A binder for this site on a bacterial GIY-YIG domain-containing protein had to reconcile different kinds of chemistry. The site combined a β-strand edge offering backbone hydrogen bonds, leucine and tyrosine side chains offering nonpolar surface, and charged groups that are costly to take out of water without a partner. The binder was a nanobody (VHH), and both chains are numbered sequentially here, without an antibody numbering scheme. All structures and outcomes below were predicted by computation, and none was measured.

Target sequence: MENWTLTWTKLTPLEKKSVEALPNDLPGVYRLSYKAEDGNYYVFYVGKAEDINVRLSQHLSPNEDNVCIKNYISTKSCFFRYAKITESYIRDAAEKQMYKQHEPTCNDKEPDGRDDVKVNLT

Starting nanobody: QVQLQESGGGLVQAGGSLRLSCAASGSISSINAMGWYRQAPGKQRELLASIESTGGTDYADSVKDRFTISRDNAKNTVYLQINSLKPEDTAVYYCNSEVALSPRYFRFYWGQGTQVTVSS

Modelled complex:
Amino acid sequence: MENWTLTWTKLTPLEKKSVEALPNDLPGVYRLSYKAEDGNYYVFYVGKAEDINVRLSQHLSPNEDNVCIKNYISTKSCFFRYAKITESYIRDAAEKQMYKQHEPTCNDKEPDGRDDVKVNLT
Amino acid sequence: QVQLQESGGGLVQAGGSLRLSCAASGSISSINAMGWYRQAPGKQRELLASIESTGGTDYADSVKDRFTISRDNAKNTVYLQINSLKPEDTAVYYCNSEVALSPRYFRFYWGQGTQVTVSS
């Protein structure tokens, strides 16, 4: 069994200026969360990308196809974190494990990922 | 629930140093990260430094060459060493913690703050 530990960025507002400040060519995984009125932050989406900058820009665009994501972004204070992951199979495993751990409301189906790769999600 | 107690603030001459302490108690095994912030009068609260439970650190560009965050695991205490102090560092310094309350959600807890005043 392979084991991996991720380095996560600090919680960052999910908005155009913050996403535009990200490095180019940024493969990895990310989580989207919103701040609720109870003071807690809830994870509503987990994802992977070959370039997280591009993917987060898509989530913020009017062309975002996921209505659940669009609704949270338009109605809540939203935030993101990411972890850079160069290897595609590790991104797949991380995405699957984040889905299982967070049970995010906006993910439609369980991602495919290897069960013999463990990713420590923090 | 996590309680945070800051200490180590005070009045110091420009060029001087202070070490701020933040002692954590309560459900400390659920703490993912701790951080130091400051807020000067009429300004927004700003992040200065953070330390993850795994030991990773991060700093704001404005302070990275003068401030150092560290952790004493035996005391559940995080420190902020603040060197080469300038009058513009005058502020209330706050500790916070990020706590995973469940796999699905997390929360920040804040200390009450400690005043740092730098005289010219």

In the starting model, the nanobody's CDR3 loop made most of the contacts, running along the target from Asp38 to Val43 and also reaching its Leu11, Arg81 and Gln101 to Glu103. Framework residue Leu47 rested against target Lys10. Each variant was built on the best design so far and compared with it.

## Positions 106 and 108

F106W+F108L was strongly disfavored by the calculation. Both CDR3 phenylalanines had packed against target Leu11 and Tyr41, and Phe106 had also paired its backbone with that of Tyr41. The variant could not be placed reliably on the target. Enlarging one ring while removing the other may have spoiled the fit, though the two effects could not be separated.

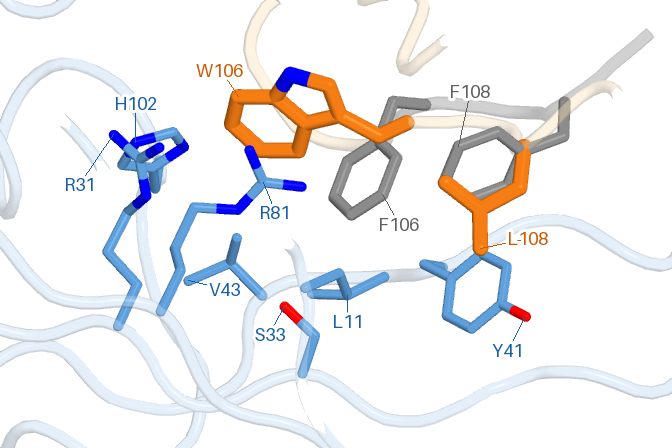
F106W+F108L near target Leu11 and Tyr41, with old side chains in gray, new ones in orange and target residues in blue. Throughout, dashed lines are the polar contacts of just the one model drawn; only those that persist from model to model count as bonds in the text.

## Positions 101 and 103

L101Y+P103L decreased predicted affinity. In CDR3, Leu101 had only grazed target Asn40, and tyrosine found no lasting partner. Leu103 preserved the proline's packing on target Gln101 and its backbone hydrogen bond to His102, but the neighboring Arg104 lost its backbone bond to target Val43. Removing proline's constraint may have loosened the loop, although either replacement could have been responsible.

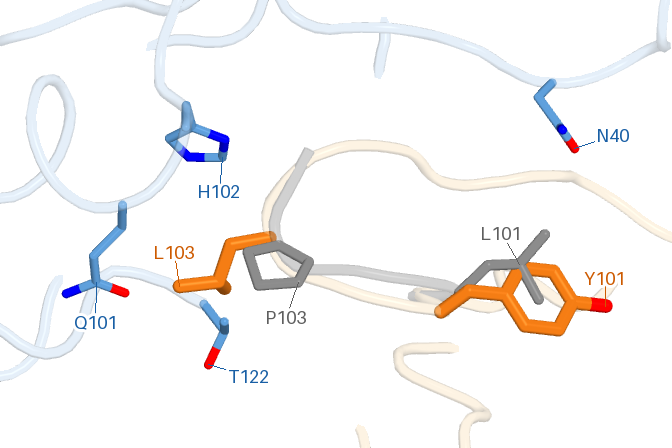
L101Y+P103L beside target Asn40, Gln101 and His102.

## Positions 32 and 106

N32Y+F106L gave a much poorer predicted binder, with no well-defined binding mode. Asn32 in CDR1 had made only glancing contact with target Thr122, whereas Phe106 had lain against Leu11 and Tyr41. Leucine is hydrophobic but lacks a flat aromatic face, a plausible cause that this paired change could not establish.

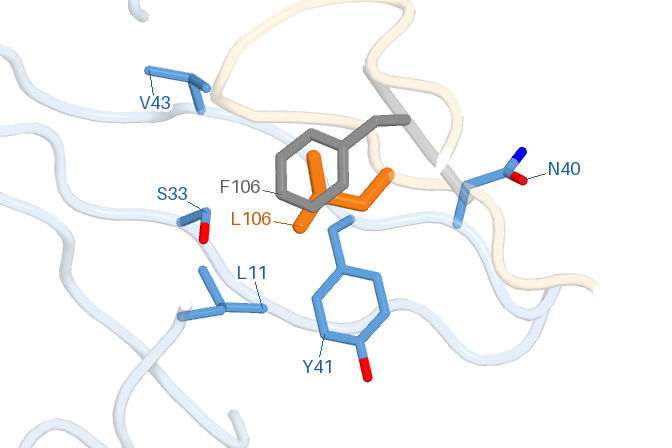
F106L, overlaid on the earlier design's pose, with target Leu11 and Tyr41.

## Positions 58 and 101

D58G+L101W was predicted to destabilize the complex greatly. Asp58 in CDR2 had brushed target Lys10, and Leu101 had brushed Asn40. Neither new residue held a contact, while the binder's Arg107 gained packing on Asn40. These modest shifts did not explain so large a penalty.

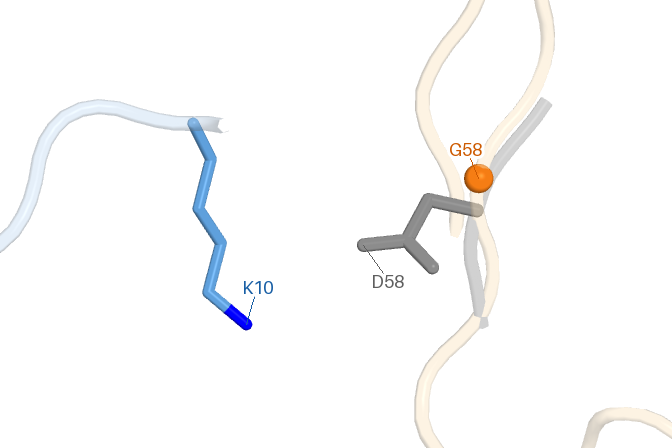
D58G next to target Lys10.

## Position 107

With R107F, predicted affinity fell sharply. This CDR3 arginine had hydrogen-bonded to target Asn40 and the backbone of Asp38 while lying over Gly39. A phenyl ring cannot donate such bonds, which probably explains why the variant had no dependable orientation on the target.

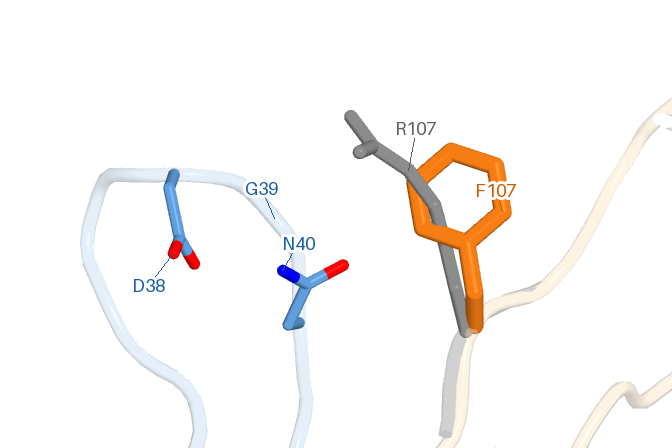
R107F, overlaid on the earlier design's pose, with target Asp38, Gly39 and Asn40.

## Positions 33 and 54

A33E+T54Y was predicted to improve binding and became the best design so far. Neither original residue had engaged the target consistently. Glu33 in CDR1 now formed a salt bridge with target Lys10, which also gained a hydrogen bond from the binder's Ser50. Tyr54 in CDR2 packed against target Thr5, Asn120 and Thr122.

The pair apparently extended the interface enough to outweigh losses in CDR3, where Pro103 no longer packed on target Gln101 and Arg104 gave up its backbone bond to Val43. This variant alone could not apportion the credit.

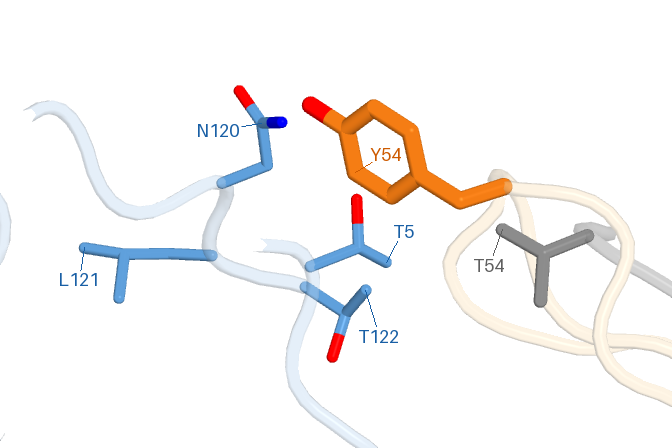
T54Y among target Thr5, Asn120 and Thr122.

## Position 54

Y54E left predicted affinity essentially unchanged, and tyrosine was kept. Glutamate retained none of the ring's packing on target Thr5, Asn120 and Thr122. Those contacts therefore seemed to contribute little, pointing indirectly to Glu33 as the more useful half of the preceding pair.

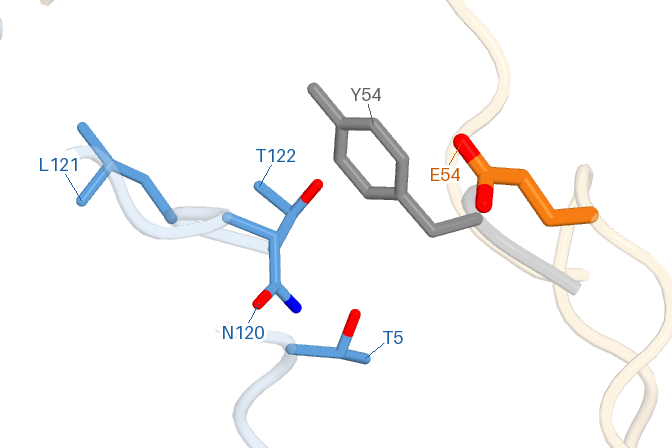
Y54E with target Thr5, Asn120 and Thr122.

## Position 98

E98L was predicted to impair binding severely. Glu98 in CDR3 had formed a salt bridge with target Arg81, and with leucine the model did not settle on a clear complex. A nonpolar side chain would leave the arginine's charge without its partner, suggesting that this ion pair anchored the loop.

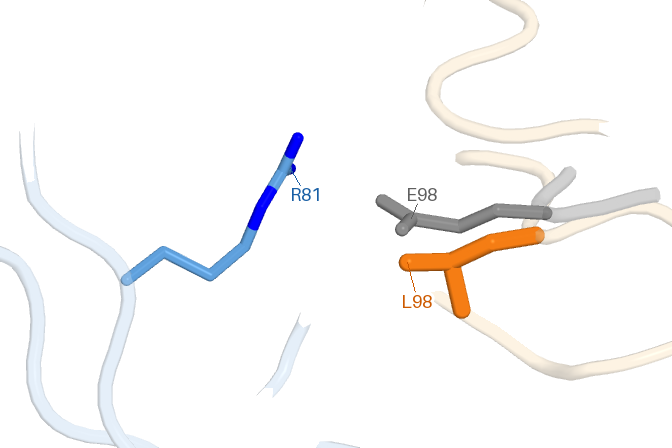
E98L opposite target Arg81.

## Positions 107 and 108

The calculation heavily disfavored R107K+F108L, leaving its placement uncertain. Lysine kept the positive charge but lacked the planar guanidinium group with which Arg107 had bridged target Asp38 and Asn40. Leucine removed the ring that had met Leu11 and Tyr41. Either loss, or both, could have accounted for the result.

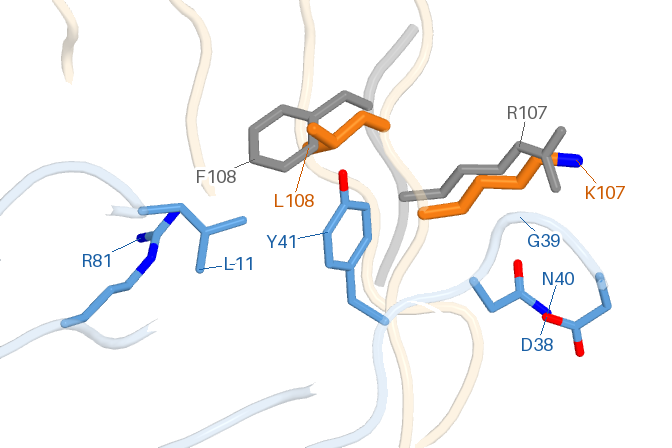
R107K+F108L with target Leu11, Asp38, Asn40 and Tyr41.

## Positions 50 and 101

S50K+L101Q was a poorer predicted binder. In CDR2, position 50 exchanged its hydrogen bond to target Lys10 for one to the backbone of Trp8, and Lys10 also lost its salt bridge with Glu33 and its packing with Leu47. Gln101, like the binder's leucine before it, merely skimmed target Asn40. Crowding a second positive charge beside Lys10 was the likelier cause, though it was not tested alone.

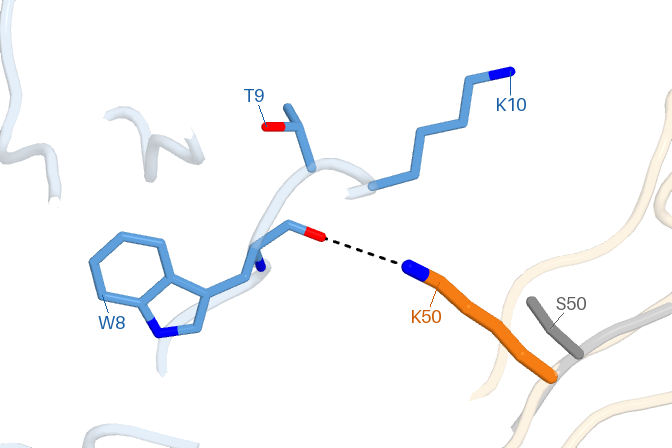
S50K near target Trp8, Thr9 and Lys10.

## Position 106

F106Y lowered predicted affinity substantially. Tyrosine kept both the packing and the backbone bond with target Tyr41, and it added packing and a hydrogen bond with Ser33, but contact with Leu11 disappeared. Accommodating the hydroxyl may have drawn the ring off its nonpolar partner. A new hydrogen bond need not pay for lost hydrophobic burial.

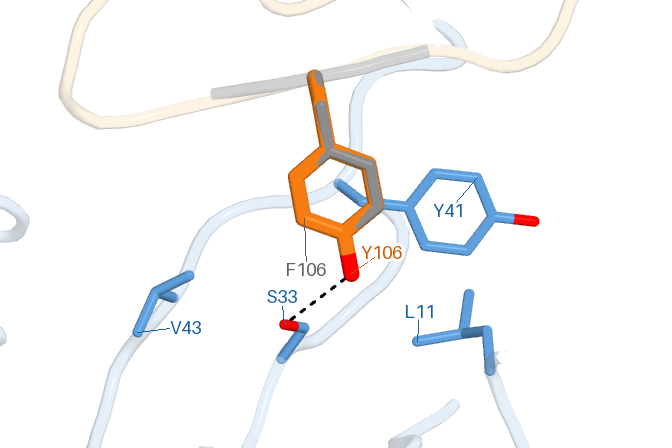
F106Y among target Leu11, Ser33 and Tyr41.

## Positions 50 and 107

S50Q+R107L was predicted to be strongly destabilizing, and no trustworthy arrangement emerged. The binder's Ser50 had hydrogen-bonded to target Lys10, and Arg107 to Asp38 and Asn40. Leucine's inability to form side-chain hydrogen bonds fitted the earlier results at 107, but the longer glutamine may also have contributed.

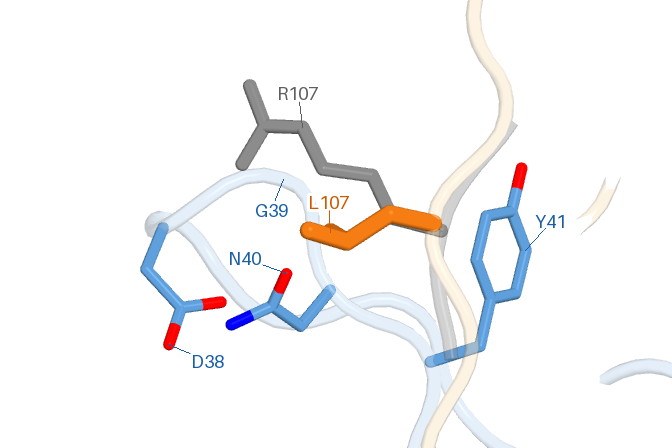
R107L, overlaid on the earlier design's pose, with target Asp38, Gly39 and Asn40.

## Position 54 again

Y54F was neither favored nor disfavored to any clear degree, so tyrosine stayed. Phenylalanine still packed on target Thr5 and Asn120 but no longer on Thr122. Together with the glutamate variant, this suggested that neither the hydroxyl nor the ring was essential in this design.

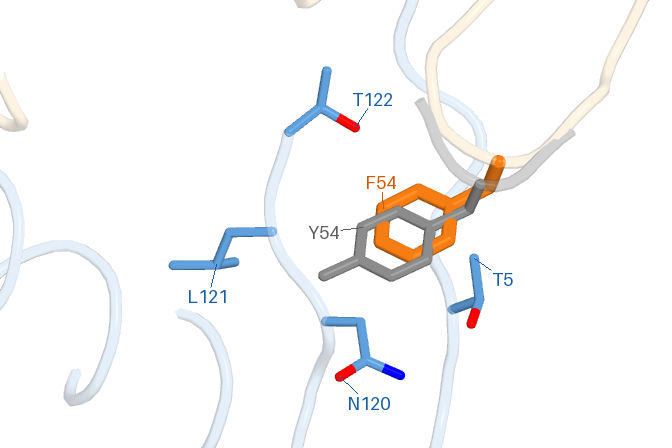
Y54F beside target Thr5, Asn120 and Thr122.

## Position 104

R104S was about as good a predicted binder as the best design so far and was not carried forward. The CDR3 arginine had packed against target Glu103 and formed a salt bridge with it, whereas serine only lightly touched Tyr41, Tyr42, Val43 and His102. Unlike the ion pair at Arg81, this one seemed dispensable, perhaps because water could solvate the charges equally well.

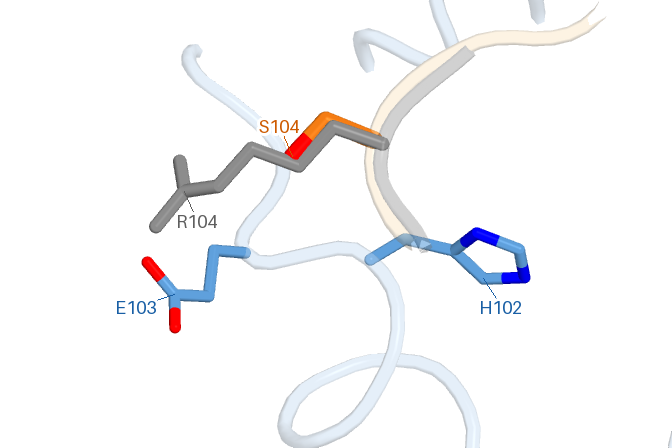
R104S near target His102 and Glu103.

## Position 108

F108E caused a large decrease in predicted affinity, and the binding geometry became indeterminate. A carboxylate replaced the ring that had covered target Leu11 and Tyr41. The variant probably both lost hydrophobic packing and faced the cost of holding a charge against a nonpolar surface.

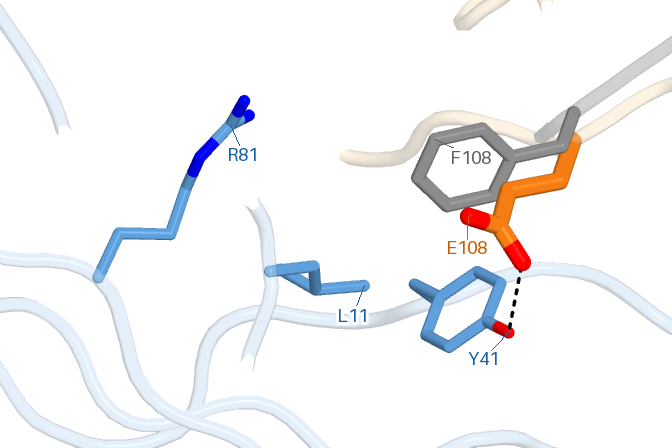
F108E with target Leu11, Tyr41 and Arg81.

## Position 106 again

F106K was predicted to impair binding drastically, yielding no credible placement. A flexible, charged chain was presumably a poor substitute for the ring against target Leu11 and Tyr41. Taken with the tyrosine result and the paired tryptophan and leucine variants, this suggested a site selective for both shape and nonpolar character.

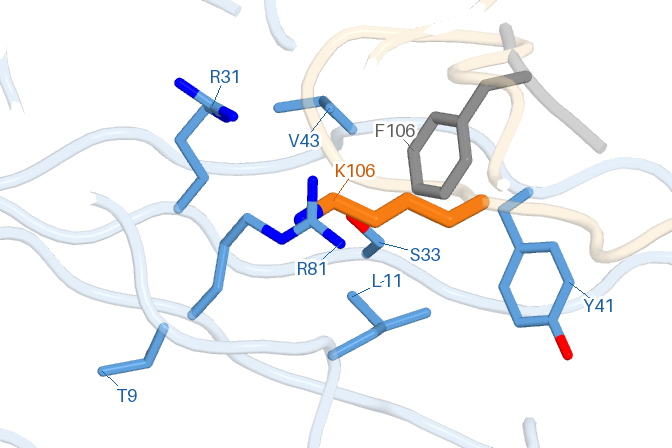
F106K, overlaid on the earlier design's pose, with target Leu11, Arg31, Tyr41 and Arg81.

## Position 52

E52M increased predicted affinity greatly and was carried forward. Glu52 in CDR2 had sat loosely by target Leu6, Thr7, Trp8 and Thr122 without forming a salt bridge. Methionine packed against target Lys10, as Glu33 now did too, while Leu47 lost that contact. The binder's Tyr54 shifted from Thr5 and Asn120 to Thr7 and hydrogen-bonded to the backbone of Trp8.

Lysine has a hydrocarbon stem beneath its charged tip. Covering that stem with methionine, while removing a poorly paired carboxylate, plausibly let CDR2 seat more closely.

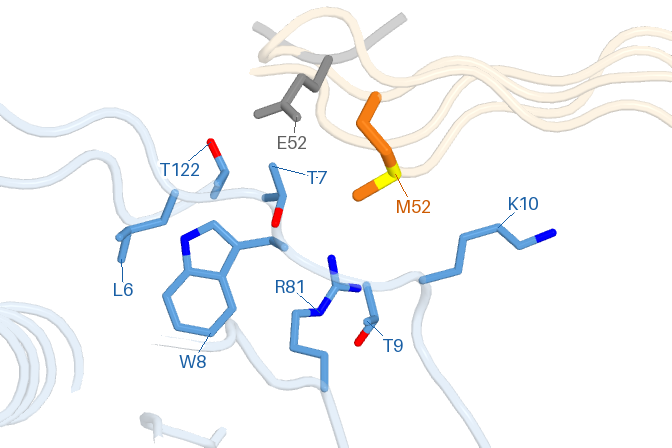
E52M among target Leu6, Thr7, Trp8, Lys10 and Thr122.

## The resulting design

The best design overall carried A33E+E52M+T54Y and was a far better predicted binder than the starting nanobody.

Final nanobody: QVQLQESGGGLVQAGGSLRLSCAASGSISSINEMGWYRQAPGKQRELLASIMSYGGTDYADSVKDRFTISRDNAKNTVYLQINSLKPEDTAVYYCNSEVALSPRYFRFYWGQGTQVTVSS

Its interface was modelled with confidence and retained the central CDR3 contacts, including Tyr105 against target Asn40 and Tyr42. In this final model, Glu33 and Met52 packed on target Lys10, with Asp58 supplying the salt bridge. Tyr54 lay against target Thr7 and Trp8, while Asn32 packed on Thr122 and Ser53 hydrogen-bonded to it.

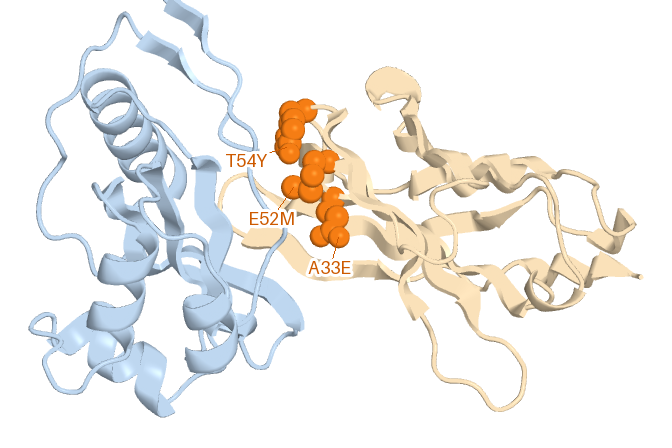
The whole final complex, with the target in pale blue, the binder in pale orange and side chains differing from the start as orange spheres.

## What the predictions favored at this site

The predictions favored phenylalanine at binder positions 106 and 108 over target Leu11 and Tyr41, with backbone pairing between 106 and Tyr41. They also favored arginine at 107 to bond with target Asp38 and Asn40, and glutamate at 98 opposite Arg81. Around target Lys10, they favored nonpolar packing from methionine at 52 together with nearby acidic residues, at 33 and 58 in this design. Positions 54 and 104 were tolerant in the variants tried, all of which preceded Met52.

The calculations argued against charge at 106 or 108, even an added hydroxyl at 106, and hydrophobic replacements at 98 or 107. On the weaker evidence of paired replacements, they also discouraged a lysine at 50 beside target Lys10 and bulky aromatics at 101, which found nothing to hold.